A nanobody against a Lachnospiraceae D-alanyl carrier protein

A serine at the start of a helix is the landmark of this site on the D-alanyl carrier protein from Lachnospiraceae. In carrier proteins of this family, that serine bears the phosphopantetheine arm. The binder was a 119-residue nanobody (VHH). All structures described here, and all gains, losses and ties in binding, were computed rather than measured.

Target: MKEDILEILAELCEDEVVKEEEDVELFESGLLDSMAYLELLMEIETRLGITISPSEVSKDDINTPAKFVEFVMNKA

Starting nanobody: QVKLQESGGGLVQPGESLTLSCAVSVRLTDYMAFGWYRQAPGKQREMVASILTPDLTNYLDSVKGRFTVSRDNTKNTVKLQMNSLKPEDTAIYYCNAGIVSGGRRSSYWGQGTQVTVSS

Predicted complex (target, then binder):
């Protein structure tokens, strides 16, 4: 589960750093923007069967790889 | 189809402010992400700001603290407040919408509005 989430995240960020640097800030660094994040949520649903609506998240709860993985796993 | 129309560009002096508006032809939903991009002559188009929710925004480093993106669902508009403008902000500014509906992803662009900051 965690590995799959990180793989999808790396694909949308187009950078493997998110697998290596669990505390890298995803939005301020430019690794994700709003459209890529929307696509990320759709890929999580498609590939892992976990539904997350855009309006149910706070930026502070998902703005690093570690936080995003935890959020998705708690929704599982 | 979704249509985007930018307005609010113009000629200003350094240090002045402009507010860009992007009129969206459909009601705004939570599954729509918006962005402002700019392109100066001889340069590649670059993202300036993006917004999904009021809490989920992104900015180009050189505009952080000066530009603010917002969306107004009641007026079906997206805005870019540009403060402390500099000559290097001179460009055509484009509104972009990314929309996901029924598992389908769509992207739409406006025609652009010129912002010129005198040197």
């Amino acid at each position: 589960m965690k590995e799959d989430i990180l793989e999808i995240l790396a694909e949308l960020c187009e950078d493997e750093v998110v697998k290596e640097e669990e505390d890298v800030e995803l939005f301020e660094s430019g690794l994700l923007d709003s459209m890529a994040y929307l696509e990320l949520l759709m890929e999580i649903e498609t590939r892992l069967g976990i539904t997350i609506s855009p309006s149910e998240v706070s930026k502070d709860d998902i703005n690093t790889p570690a936080k995003f993985v935890e959020f998705v796993m708690n929704k599982a | 189809q979704v249509k985007l129309q930018e307005s609010g560009g113009g000629l200003v002096q350094p240090g002045e402010s402009l507010t860009l508006s992007c009129a969206v032809s459909v009601r705004l939903t939570d599954y729509m992400a918006f962005g402002w991009y700019r392109q100066a002559p001889g340069k590649q188009r670059e993202m300036v700001a993006s917004i999904l929710t009021p809490d989920l925004t992104n900015y180009l480093d050189s505009v952080k603290g000066r530009f603010t993106v917002s969306r107004d669902n009641t007026k079906n508009t997206v805005k870019l407040q540009m403060n402390s403008l500099k000559p290097e902000d001179t460009a055509i500014y484009y509104c972009n919408a990314g929309i996901v509906s029924g598992g389908r992803r769509s992207s739409y662009w406006g025609q652009g509005t010129q912002v010129t900051v005198s040197s």

Numbering is sequential along each chain and follows no antibody scheme. In the starting model, the binder's CDR2 gathered around that serine, S34, and reached the target's F27, Y37 and K59. CDR1 lay against M35, M42 and P54, while CDR3 met the helix at L38, E39, M42 and E43. Each design made one swap in the running best and was compared with it.

Design 1. With N58R adopted in CDR2, the binder was predicted to hold the target about as before. The asparagine had hydrogen-bonded to the backbone of the target's F27 and L32 and packed against F27 and D33, whereas arginine only grazed F27 and G30. The binder's L52 and L56 also lost backbone bonds to S34, while its R105 gained contact with M35. The contacts did not explain why these losses cost so little. The starting design remained the running best.

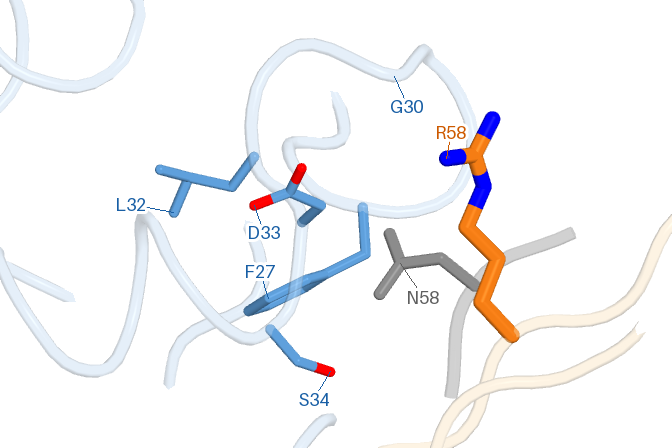
N58R near the target's F27, G30, L32, D33 and S34, with the old side chain gray, the new one orange and target residues blue. These views use one predicted model apiece and draw its polar contacts as dashes; a bond that most other predictions lack is treated as absent in the text.

Design 2. Introduced into CDR3, R105L improved predicted binding. Arginine had packed against the target's E39 and formed a salt bridge with E43; leucine kept E39 and added M42. The salt bridge went, as did a hydrogen bond from the binder's D55 to S58. Exposed ion pairs often contribute little in water, so covering a methionine was probably the better bargain. This became the running best.

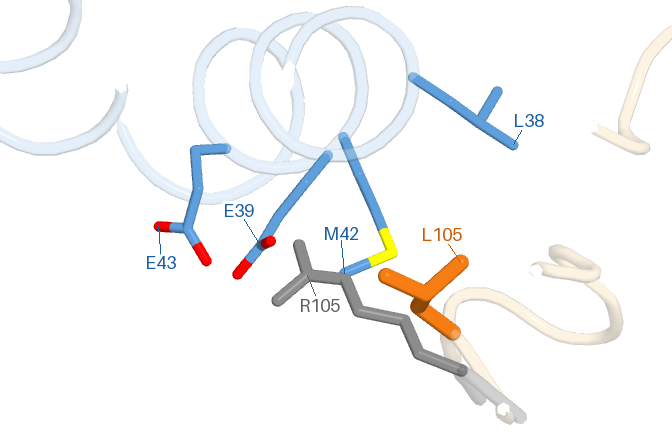
R105L beside the target's L38, E39, M42 and E43.

Design 3. When Y31N was applied in CDR1, the modelled grip on the target stayed about the same. Tyrosine had rested on the target's S53 and P54, and the smaller asparagine merely brushed L38 and P54. The binder's D30 gained a hydrogen bond to S53, while its L52 stopped packing on S34. Either the new bond compensated or the tyrosine had been contributing little. The swap was not kept.

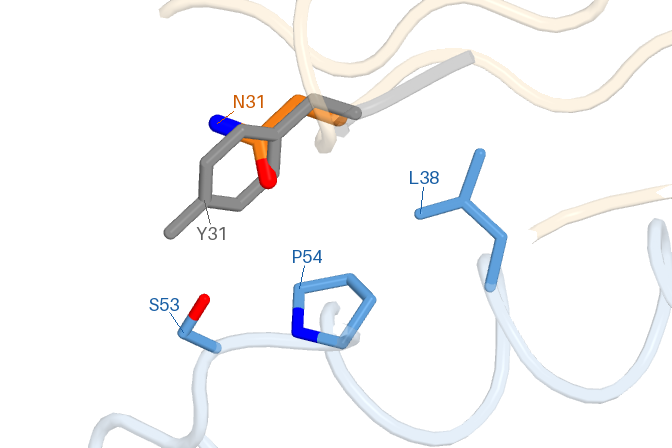
Y31N with the target's L38, S53 and P54.

Design 4. What G103S did, basically, was leave predicted binding as it was. This CDR3 glycine had scarcely reached the target's M42, and serine made only glancing contact with M42 and T46, as befits a position at the rim. A salt bridge appeared elsewhere, between the binder's K64 and the target's E28, without evident benefit. Glycine stayed.

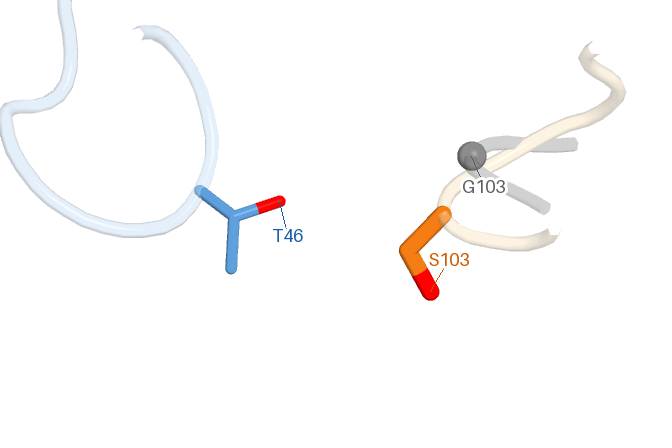
G103S near the target's T46.

Design 5. Once Y31W was adopted, the binder was predicted to bind far more tightly. Tryptophan kept the tyrosine's contacts with the target's S53 and P54 and extended to L38, L41 and M42. Its broad indole ring apparently bridged the hydrophobic helix face and the neighbouring loop. That outweighed the loss of the binder's A33 packing on S34 and of hydrogen bonds from L52 to S34 and N58 to L32. The running best now carried R105L and Y31W.

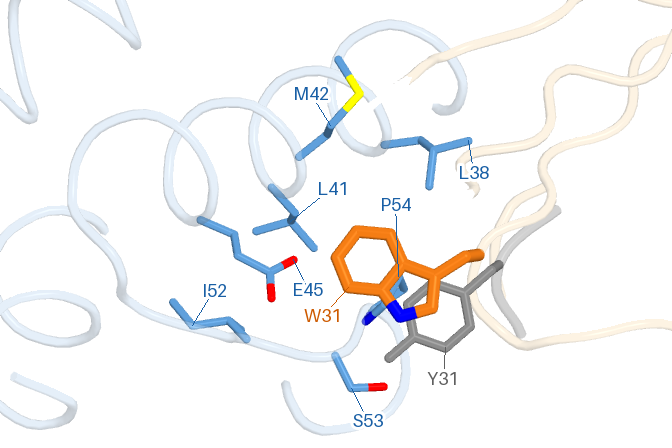
Y31W among the target's L38, L41, M42, S53 and P54.

Design 6. In CDR2, T53Y impaired predicted binding. Threonine had lain just within reach of the target's P54 and S55. Tyrosine packed against S55, and the binder's A33 regained S34, but its D55 lost a hydrogen bond to the backbone of K59. A large ring on a small polar residue may have offered too little to pay for disturbing the loop. Threonine was retained.

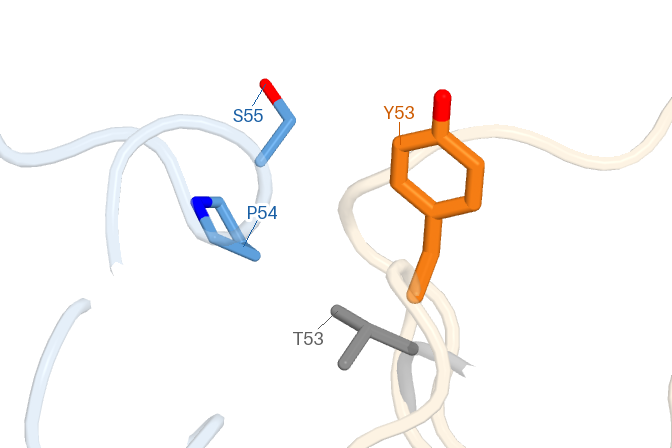
T53Y next to the target's P54 and S55.

Design 7. With L52I applied in CDR2, the hold on the target was expected to weaken. Both isomers packed against the target's S34, Y37, L38 and P54, and the binder's T53 even gained contact with S55, so the contacts did not account for the loss. Isoleucine branches closer to the backbone and perhaps fitted the same space less comfortably. Leucine stayed.

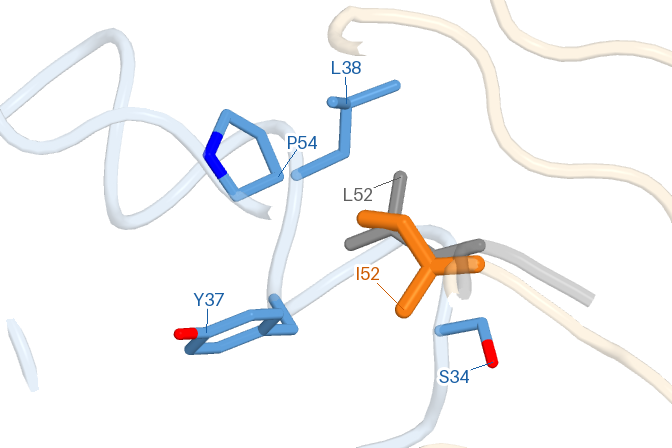
L52I against the target's S34, Y37, L38 and P54.

Design 8. The effect of W31M was to reduce predicted binding. Methionine held on to the target's L38 and P54 but gave up L41, M42 and S53. The binder's L52 recovered its backbone bond to S34 and its T53 settled on P54, yet neither made up the difference. A thin, flexible chain seemed unable to cover what the indole had covered, and tryptophan was kept.

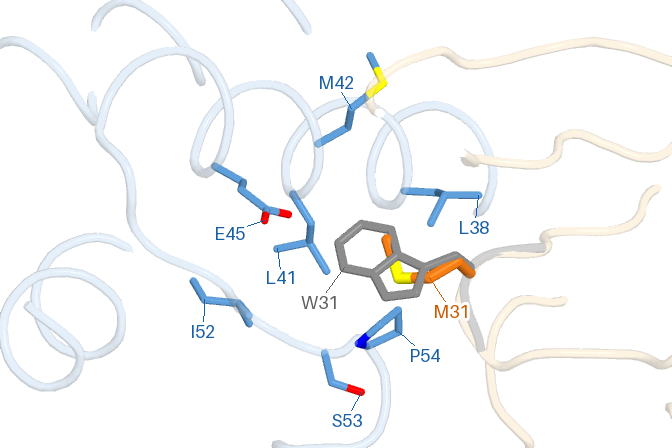
W31M with the target's L38, L41, M42, S53 and P54.

Design 9. Carrying N96F at the base of CDR3, the binder was predicted to bind much as before. Asparagine had hardly touched the target's M35, whereas phenylalanine packed against it. Aromatic rings generally pair well with methionine, but this contact brought no clear return, and the swap was left behind.

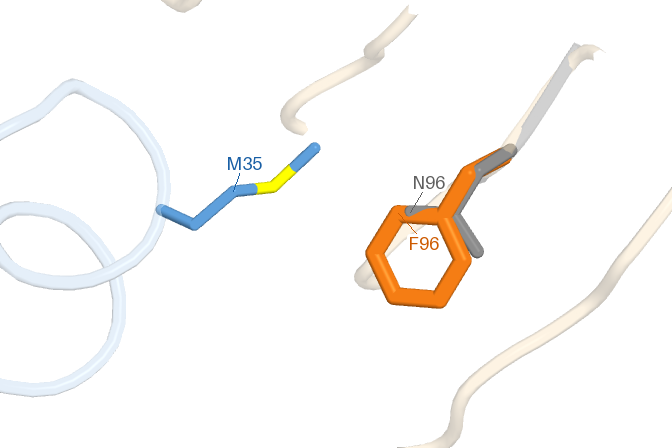
N96F beside the target's M35.

Design 10. L52R severely impaired predicted binding. Leucine had nestled among the target's S34, Y37, L38 and P54; with arginine, the complex could not be modelled reliably, so there were no new contacts to interpret. Most likely a long, charged side chain could not be accommodated in this largely nonpolar spot. The running best was unchanged.

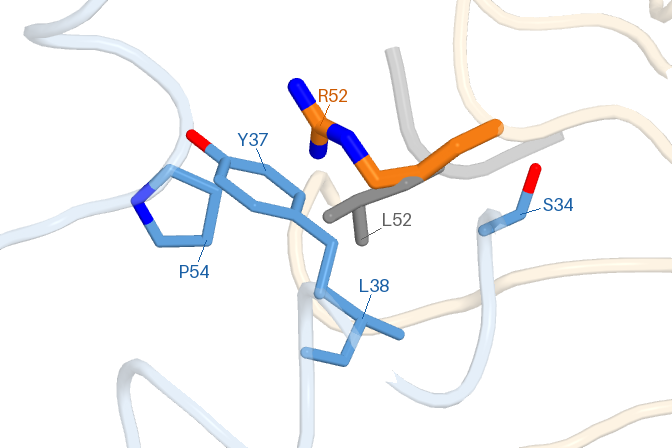
Position 52, the site of L52R, with the target's S34, Y37, L38 and P54.

Design 11. When D55T was made in CDR2, computed binding persisted essentially unchanged. In the running best, aspartate hydrogen-bonded to the target's S58 and the backbone of K59, and also packed on K59. Threonine kept only the backbone bond, while the binder's N58 regained its bond to the backbone of L32. The negative charge therefore looked dispensable, but the swap was not taken up.

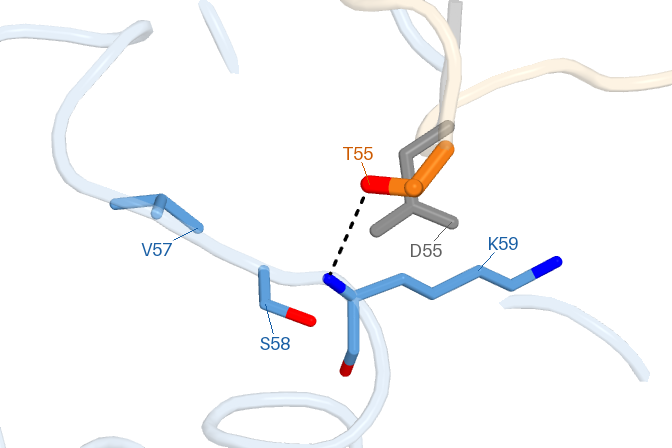
D55T near the target's V57, S58 and K59.

Design 12. T57V, also in CDR2, left predicted binding about where it was. Threonine and valine, which are similar in shape, both just skimmed the target's S34. Trading the hydroxyl for a methyl group seemed to matter little so far from close contact, and threonine stayed.

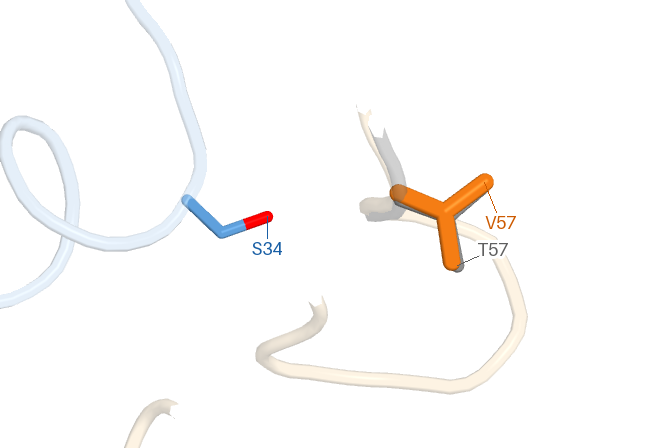
T57V near the target's S34.

Design 13. With T57S in place, the binder was expected to bind about as tightly as the running best. Serine, like threonine, made only marginal contact with the target's S34. Together with the valine result, this suggested that neither the hydroxyl nor the branch was needed for binding. Again nothing was carried forward.

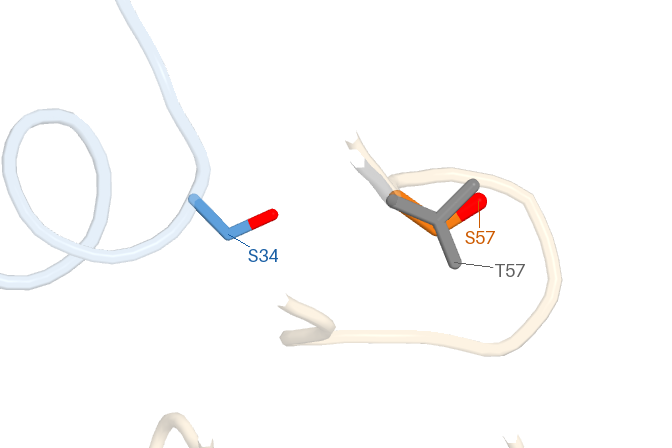
T57S near the target's S34.

Design 14. Introducing L52F lowered predicted affinity. Phenylalanine retained the leucine's contacts with the target's S34, Y37, L38 and P54 and reached L41 as well, while the binder's D30 gained packing on P54. The added contacts gave no reason for a loss. Taken with isoleucine and arginine, the result suggested a space particular about shape as well as polarity. Leucine remained.

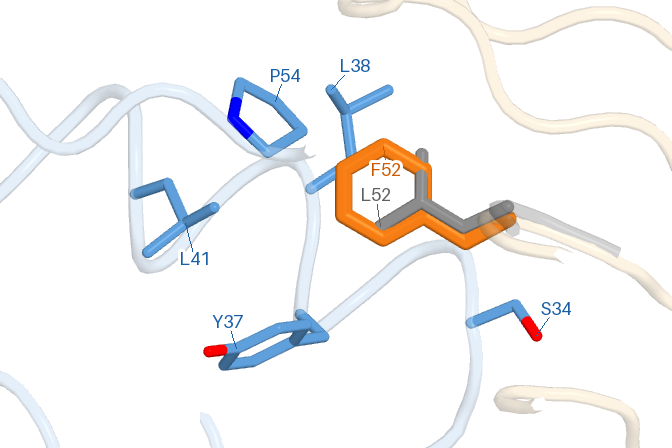
L52F among the target's S34, Y37, L38, L41 and P54.

Design 15. When D55W was applied, modelled binding strengthened. Tryptophan gave up the aspartate's hydrogen bonds to the target's S58 and K59, but packed against F27, Y37, S58, K59 and I62 and bonded to the backbone of V57. Nearby, the binder's L52 regained its backbone bond to S34, T53 packed on P54 and L56 on D33. The indole apparently reached a hydrophobic patch that neither aspartate nor threonine could, while still offering a hydrogen-bond donor. D55W joined R105L and Y31W in the running best.

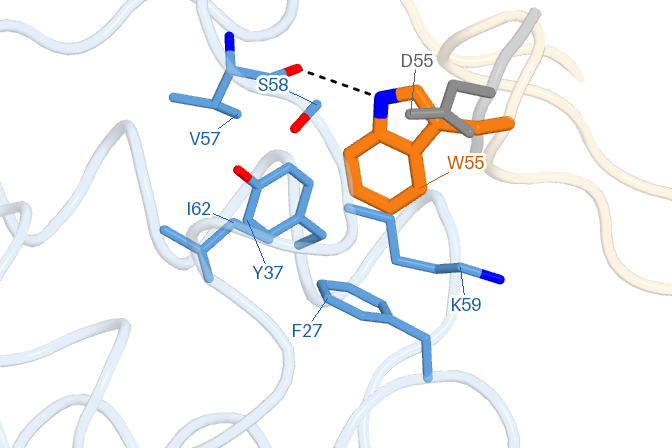
D55W against the target's F27, Y37, V57, S58, K59 and I62.

Design 16. What W31L did was reduce predicted binding. In the updated running best, W31 lay against the target's L38, L41, I52, S53 and P54; leucine retained only P54. The binder's D30 gained a hydrogen bond to S53, and its L56 lost D33. As with methionine, hydrophobicity without the reach seemed insufficient, and tryptophan stayed.

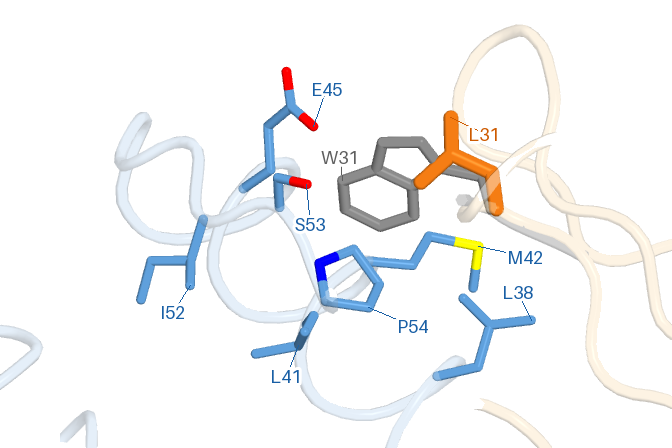
W31L with the target's L38, L41, I52, S53 and P54.

Design 17. Once W31Y restored the original residue, the binder was predicted to bind more loosely. Tyrosine packed on the target's S53 and P54 but missed L38, L41 and I52. This mirrored design 5 and suggested that the larger fused ring mattered more than aromatic character alone. The reversion was dropped.

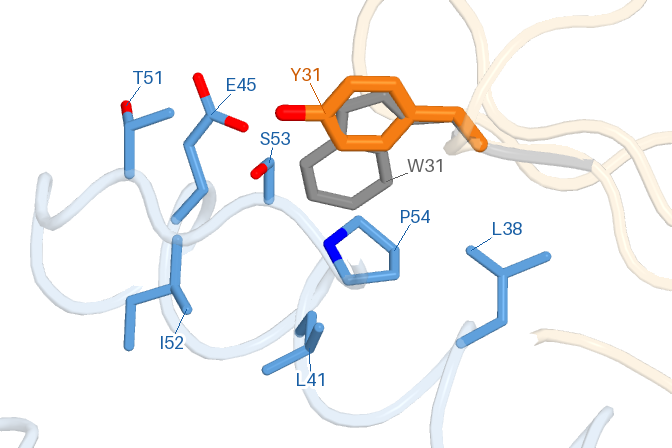
W31Y with the target's L38, L41, I52, S53 and P54.

Design 18. In this background, N58S impaired predicted binding. The asparagine now packed on the target's D33 and hydrogen-bonded to both the backbone and side chain of S34. Serine, probably too short to make those bonds, only grazed D33. The binder's L56 also lost D33, though L105 gained M35. Arginine had been tolerated when N58 had different partners, so the asparagine's value may have depended on its context. It was retained.

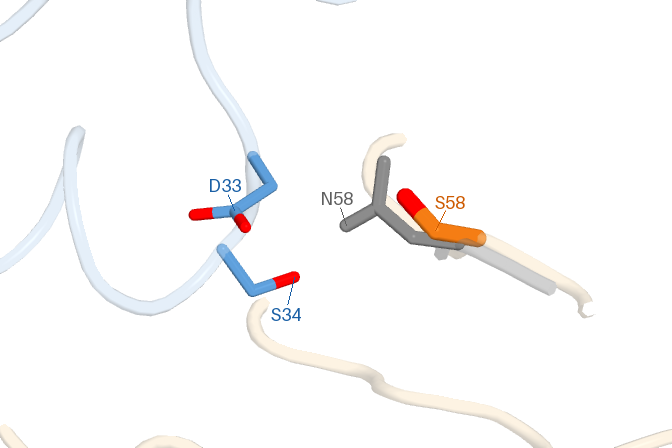
N58S beside the target's D33 and S34.

Design 19. With L56F applied in CDR2, binding was expected to weaken sharply. Phenylalanine matched the leucine's packing on the target's F27, D33, S34 and Y37 and kept the backbone bond to S34. The changes lay elsewhere: the binder's W31 lost I52 and S53, and its L52 lost the backbone bond to S34, although D30 gained a bond to S53. The bulkier ring may have shifted the binder's seating enough to disturb CDR1. Leucine was kept.

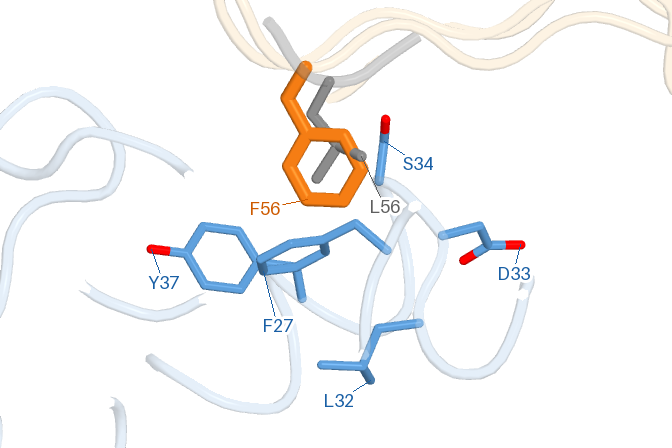
L56F among the target's F27, L32, D33, S34 and Y37.

The best design overall was design 15, combining Y31W, D55W and R105L. It was predicted to bind far better than the starting nanobody, and its interface was modelled with confidence.

Final nanobody: QVKLQESGGGLVQPGESLTLSCAVSVRLTDWMAFGWYRQAPGKQREMVASILTPWLTNYLDSVKGRFTVSRDNTKNTVKLQMNSLKPEDTAIYYCNAGIVSGGRLSSYWGQGTQVTVSS

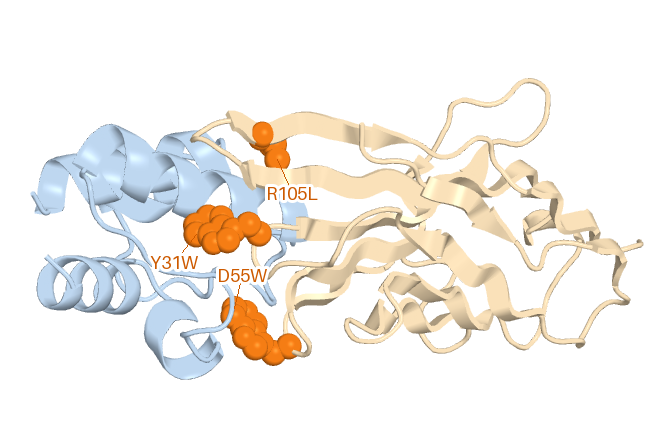
The final complex, with the target pale blue, the binder pale orange and the side chains that differ from the start as orange spheres.

The predictions favored a binder that covered the hydrophobic surfaces on either side of the target's Y37 while hydrogen-bonding to S34. Tryptophan was preferred at binder position 31, spanning the target's L38, L41 and P54, and at 55, against F27, Y37 and I62. Between them, the binder's L52 and L56 supplied close packing and backbone bonds to S34, supported by the amide of N58. In CDR3, leucine at 105 was favored over a salt-bridging arginine, joining V100 on the target's M42.

The predictions argued against smaller side chains in place of W31, arginine or isoleucine at 52, phenylalanine at 52 or 56, tyrosine at 53, and serine at 58. The swaps tried at 57, 96 and 103 made little difference. Added bulk was favored where it reached uncovered hydrophobic surface, and disfavored where a leucine already fitted.